# Antibody variants against a DUF4440 domain-containing protein from Chloroflexota

Target sequence: MSADPNIDEIVHRHGKAIVSMDIGQIMTDLMPEAMTKLQQAAGGGAAVQIHSYELLGHTRDGEDEVYDVKYIGPQSFTVRARWRRFGSEWKIADADIIARD

Starting antibody Fv, with heavy (H:) and light (L:) chains each numbered sequentially: VH: EVQLVQSGAEVKKPGASVKVSCKASGYIFRGFTIHWVRQAPGQGLEWIGYIFLYNLGTTYARKFQGRVTMTADTSTSTVYMELSSLRSEDTAVYYCARGGFLAWGILFYWGQGTLVTVSS VL: DVQVTQSPSSLSASVGDRVTITCRSSQSVTDELGFPYLSWYLHKPGKAPQLLIYEGSLRYSGVPDRFSGSGSGTDFTLTISSLQPEDFATYYCQQGLYYPFTFGQGTKVEIK

All structures and binding effects here were computed rather than measured, and may be mistaken.

## Threonine in place of H:Ile106

The first mutant changed H:Ile106 in CDR-H3, whose contacts were unknown because the starting design could not be placed reliably on the target. Predicted binding was about the same. The placement remained uncertain with the smaller, more polar threonine, and the starting design stayed the running best.

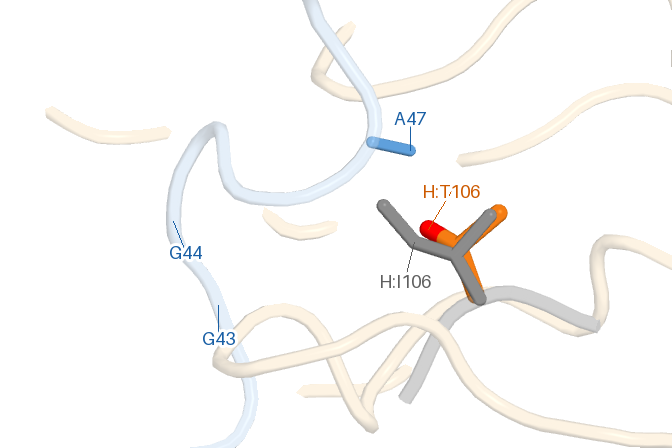
Threonine in place of H:Ile106, with the old side chain gray, the new one orange, and target Gly43, Gly44 and Ala47 blue. Each close-up shows one of several predicted models, with close polar atoms joined by dashes; the text follows the consensus of the predictions, so the two can differ.

## Arginine in place of H:Trp104

H:Trp104, also in CDR-H3, likewise had no contacts that could be assigned. With arginine, computed binding went up sharply, and this mutant became the running best. The antibody now took a defined position, with the arginine against target Gln40. A flexible, charged side chain probably suited this polar helix residue better than a bulky indole.

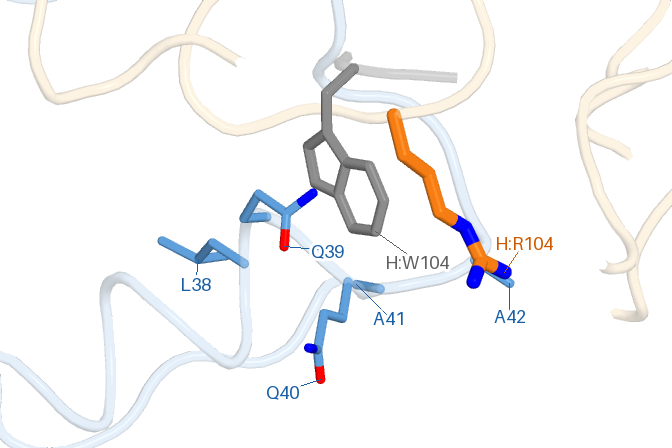
Arginine in place of H:Trp104, with target Leu38 through Ala42.

## Threonine in place of H:Leu102

In the new running best, H:Leu102 of CDR-H3 rested against target Met35. Threonine made predicted binding much weaker and was not kept. The complex no longer had a dependable arrangement, which suggested that a short, hydroxyl-bearing side chain could not replace leucine's hydrophobic contact with the helix.

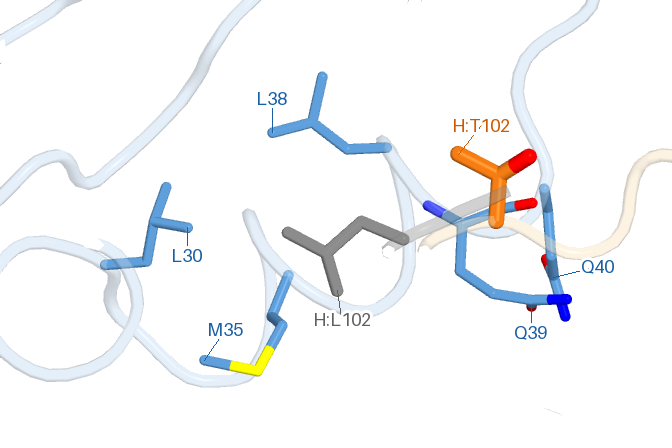
Threonine in place of H:Leu102, overlaid on the earlier pose with target Met35, Leu38 and Gln39.

## Aspartate in place of L:Phe35

The ring of L:Phe35 in CDR-L1 lay against target Gly43 and Arg100. The predicted effect of aspartate was strongly negative, so phenylalanine stayed. No reliable binding geometry emerged. Although aspartate can pair with arginine, it lacks the broad, flat face that probably let phenylalanine cover both residues.

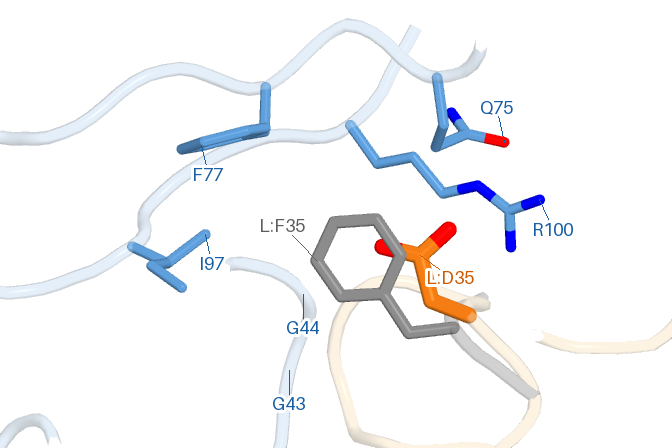
Aspartate in place of L:Phe35, overlaid on the earlier pose with target Gly43, Ile97 and Arg100.

## Glutamate in place of H:Phe101

H:Phe101 in CDR-H3 sat among target Met21, Ile23, Ile26 and Met27. The modelled interaction got far weaker with glutamate, which was dropped. This mutant had no trustworthy placement. Burying a carboxylate in such a hydrophobic patch would strip away its water without supplying a polar partner, a likely cause of the loss.

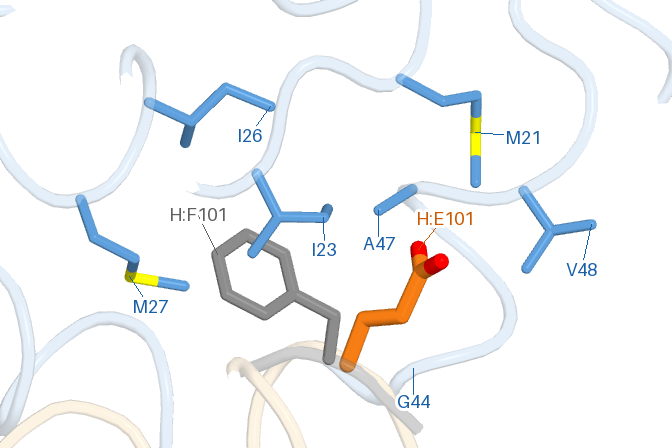
Glutamate in place of H:Phe101, with target Met21, Ile23, Ile26 and Met27.

## Serine in place of L:Phe35

This substitution returned to the CDR-L1 ring that touched target Gly43 and Arg100. Serine was predicted to be very harmful, and the running best was unchanged. Again the antibody's position became uncertain. Since neutral serine and charged aspartate fared alike, losing the large aromatic surface was a better explanation than charge alone.

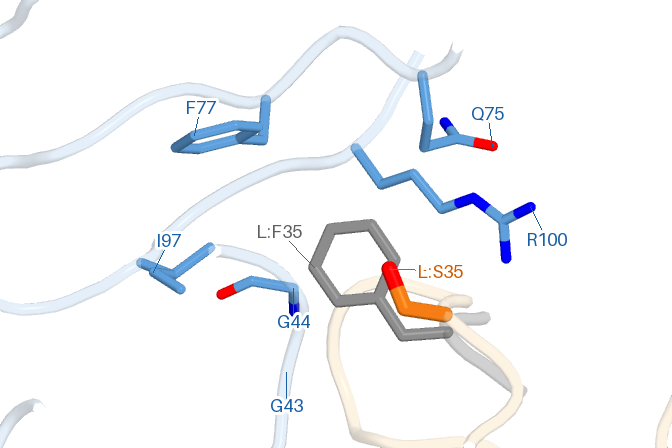
Serine in place of L:Phe35, overlaid on the earlier pose with target Gly43, Ile97 and Arg100.

## Glutamate in place of H:Phe108

H:Phe108, near the end of CDR-H3, made no consistent contact with the target. Predicted binding was stronger with glutamate, which joined H:Arg104 in the running best. The new side chain only grazed target Val48, and a hydrogen bond from H:Tyr50 to target Gln39 disappeared. These contacts did not explain the gain.

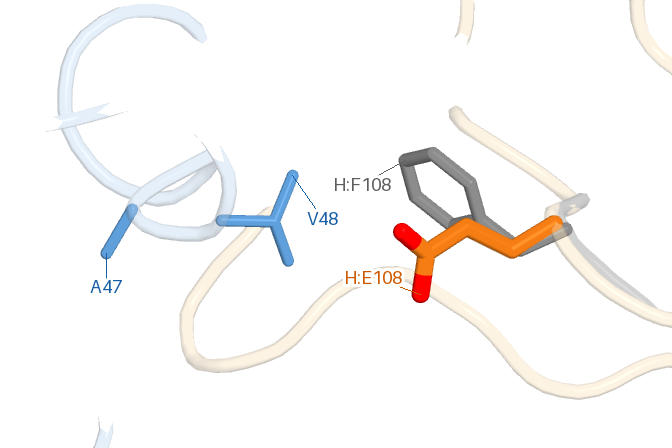
Glutamate in place of H:Phe108, with target Ala47 and Val48.

## Arginine in place of H:Tyr54

In CDR-H2, H:Tyr54 leaned on target Met27, Pro32 and Met35. Computed binding went down steeply with arginine, so tyrosine was retained. The mutant could not be positioned with confidence. Proline and methionine both pack well against aromatic rings, and this nonpolar surface probably offered little to a positive charge.

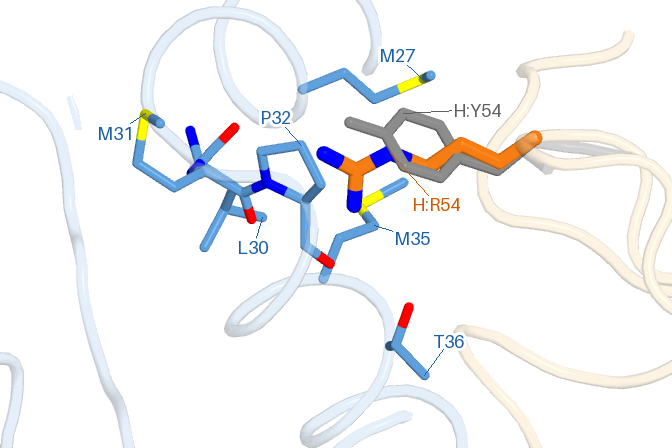
Arginine in place of H:Tyr54, overlaid on the earlier pose with target Met27, Pro32 and Met35.

## Alanine in place of H:Gly100

H:Gly100 in CDR-H3 just brushed target Gln39. Alanine was predicted to be helpful and was carried forward with H:Arg104 and H:Glu108. It made no lasting target contact, so the benefit may have been indirect. Alanine allows fewer backbone conformations than glycine and could have steadied the neighbouring H:Phe101 and H:Leu102.

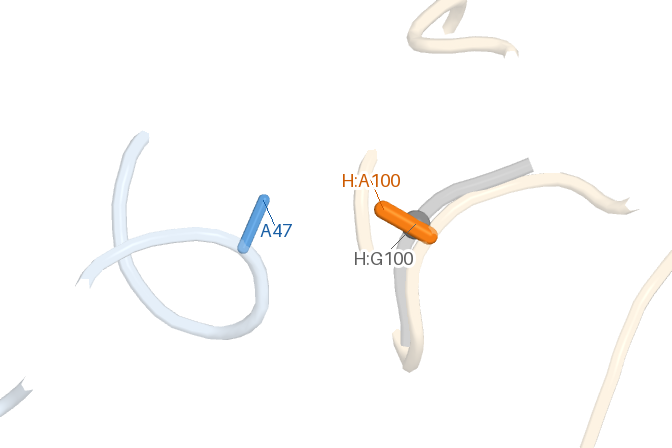
Alanine in place of H:Gly100, with target Ala47.

## Alanine in place of H:Arg104

In this running best, H:Arg104 donated a hydrogen bond to the backbone of target Gln40. The modelled interaction got weaker with alanine, and arginine stayed. Alanine only skimmed target Gln39, while L:Tyr37 gained a contact with target Gly44. Arginine's advantage over both alanine and tryptophan may have come from its long, flexible reach to that backbone.

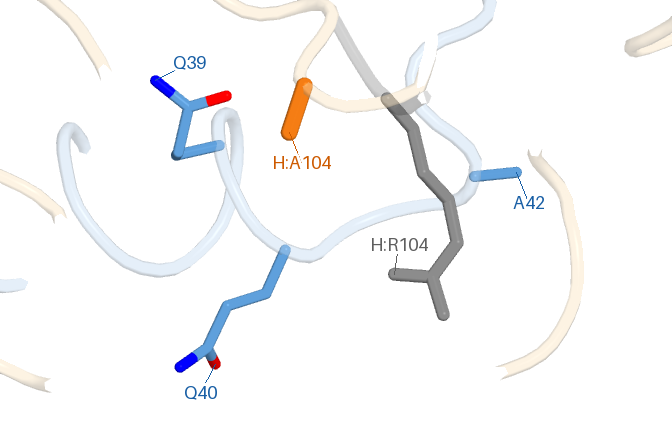
Alanine in place of H:Arg104, with target Gln39, Gln40 and Ala42.

## Aspartate in place of H:Gly31

H:Gly31 in CDR-H1 made only glancing contact with target Met27 and Met35. Aspartate had a strongly negative predicted effect and was set aside. It pressed against target Ile23 and Met27. Elsewhere, H:Leu102 gained a backbone hydrogen bond to target Gln39, and H:Arg104 packed against target Gln40. However, H:Ile28, H:Phe101 and H:Leu102 lost contact with target Ile23, Met35 and Leu38, respectively. A charge beside the hydrophobic patch probably disturbed packing that mattered more than the added contacts.

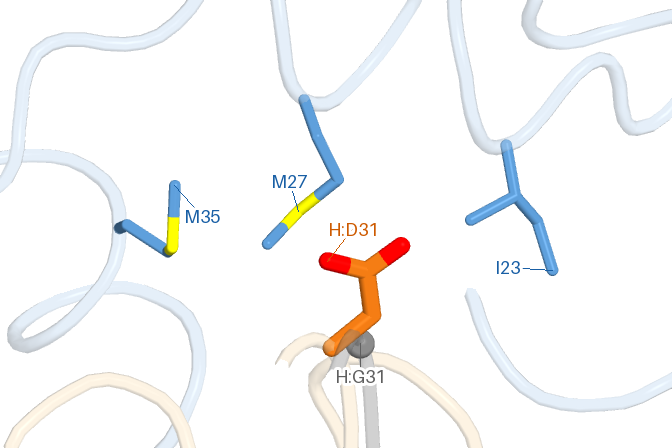
Aspartate in place of H:Gly31, with target Ile23, Met27 and Met35.

## Glutamine in place of L:Gly34

L:Gly34 in CDR-L1 used its backbone to hydrogen-bond with target Arg100. Computed binding held roughly level with glutamine, which was not adopted. The same bond persisted, presumably because it did not depend on the side chain.

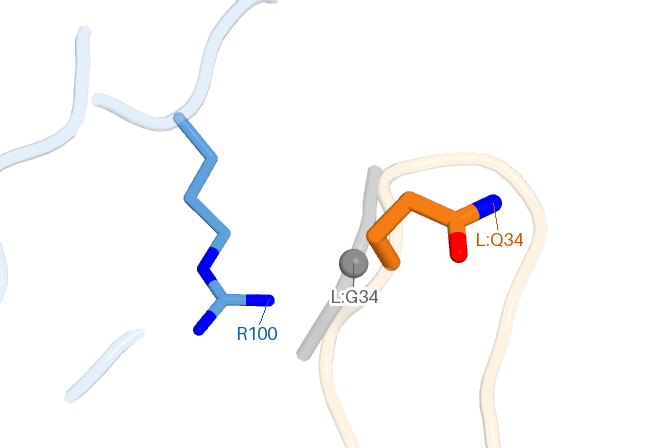
Glutamine in place of L:Gly34, with target Arg100.

## Valine in place of H:Leu102

By this point, H:Leu102 was nestled against target Met35, Leu38 and Gln39. Predicted binding was far weaker with valine, so leucine remained. Valine reached only target Leu38. Both valine and threonine are shorter than leucine and branch close to the backbone, so their shared outcome suggested that this site needed reach and shape beyond simple hydrophobicity.

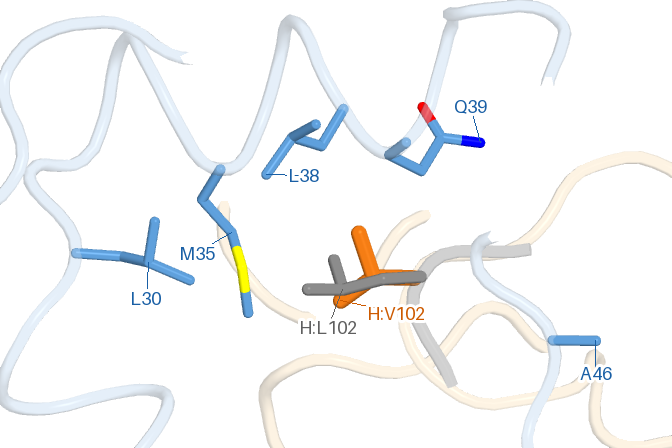
Valine in place of H:Leu102, with target Met35, Leu38 and Gln39.

## Phenylalanine in place of L:Tyr37

L:Tyr37 in CDR-L1 lay on target Gly43. Removing its hydroxyl was predicted to be harmless but brought no clear gain, leaving the running best unchanged. Phenylalanine contacted target Ala42, Gly43 and Gly44, and L:Glu55 gained a hydrogen bond to the backbone of target Gly45. The hydroxyl therefore seemed dispensable, and the extra contacts apparently added little.

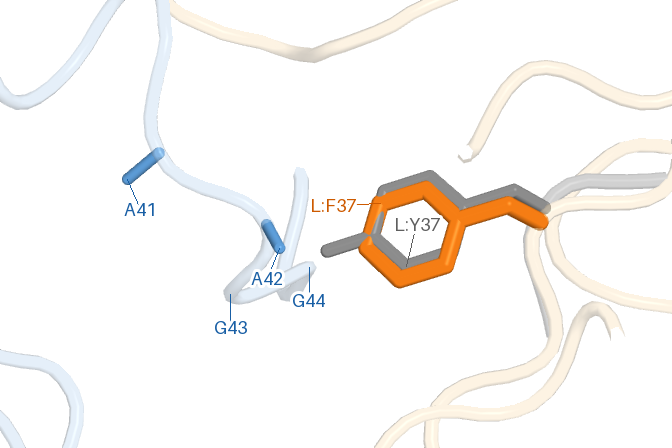
Phenylalanine in place of L:Tyr37, with target Ala41 through Gly44.

## Alanine in place of H:Gly31

This mutant added a methyl group where H:Gly31 lightly touched target Met27 and Met35. The predicted effect was about neutral, and glycine was kept. Alanine packed against target Met27 while H:Phe101 lost its contact with that residue, possibly an even trade. The position seemed to have room for a methyl, but not for aspartate's larger, charged group.

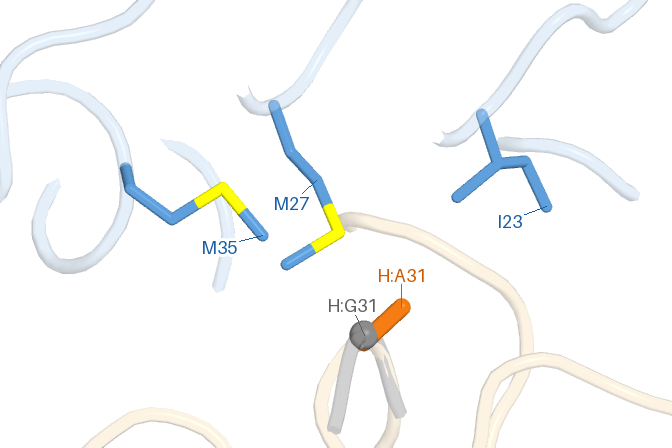
Alanine in place of H:Gly31, with target Ile23, Met27 and Met35.

## The resulting design and what the predictions favor

The best design carried alanine in place of H:Gly100, arginine in place of H:Trp104 and glutamate in place of H:Phe108. Its predicted binding was far stronger than that of the starting design, and its interface was modelled with confidence.

Final sequence: VH: EVQLVQSGAEVKKPGASVKVSCKASGYIFRGFTIHWVRQAPGQGLEWIGYIFLYNLGTTYARKFQGRVTMTADTSTSTVYMELSSLRSEDTAVYYCARGAFLARGILEYWGQGTLVTVSS VL: DVQVTQSPSSLSASVGDRVTITCRSSQSVTDELGFPYLSWYLHKPGKAPQLLIYEGSLRYSGVPDRFSGSGSGTDFTLTISSLQPEDFATYYCQQGLYYPFTFGQGTKVEIK

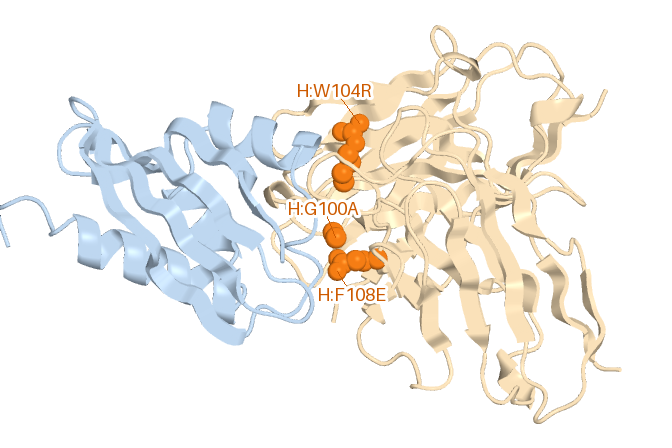
The whole final complex, with the target pale blue, the antibody pale orange and the side chains that differ from the start as orange spheres.

The predictions favored large hydrophobic side chains against the target's helices: an aromatic ring at H:101 for the patch around target Ile23 and Met27, another at H:54 for target Pro32 and nearby methionines, and leucine at H:102 for target Met35, Leu38 and Gln39. On the light chain, they favored the ring of L:Phe35, which in the final design touched target Gly43, Gly44, Gln75, Ile97 and Arg100.

Around these anchors, they favored arginine at H:104 to reach the backbone of target Gln40, and glycine or alanine at H:31. Alanine at H:100 and glutamate at H:108 were preferred despite little direct contact. The changes to avoid, by these predictions, were placing charge against the hydrophobic patch at H:31, H:54 or H:101, shortening H:Leu102, and exchanging L:Phe35 for a small polar residue.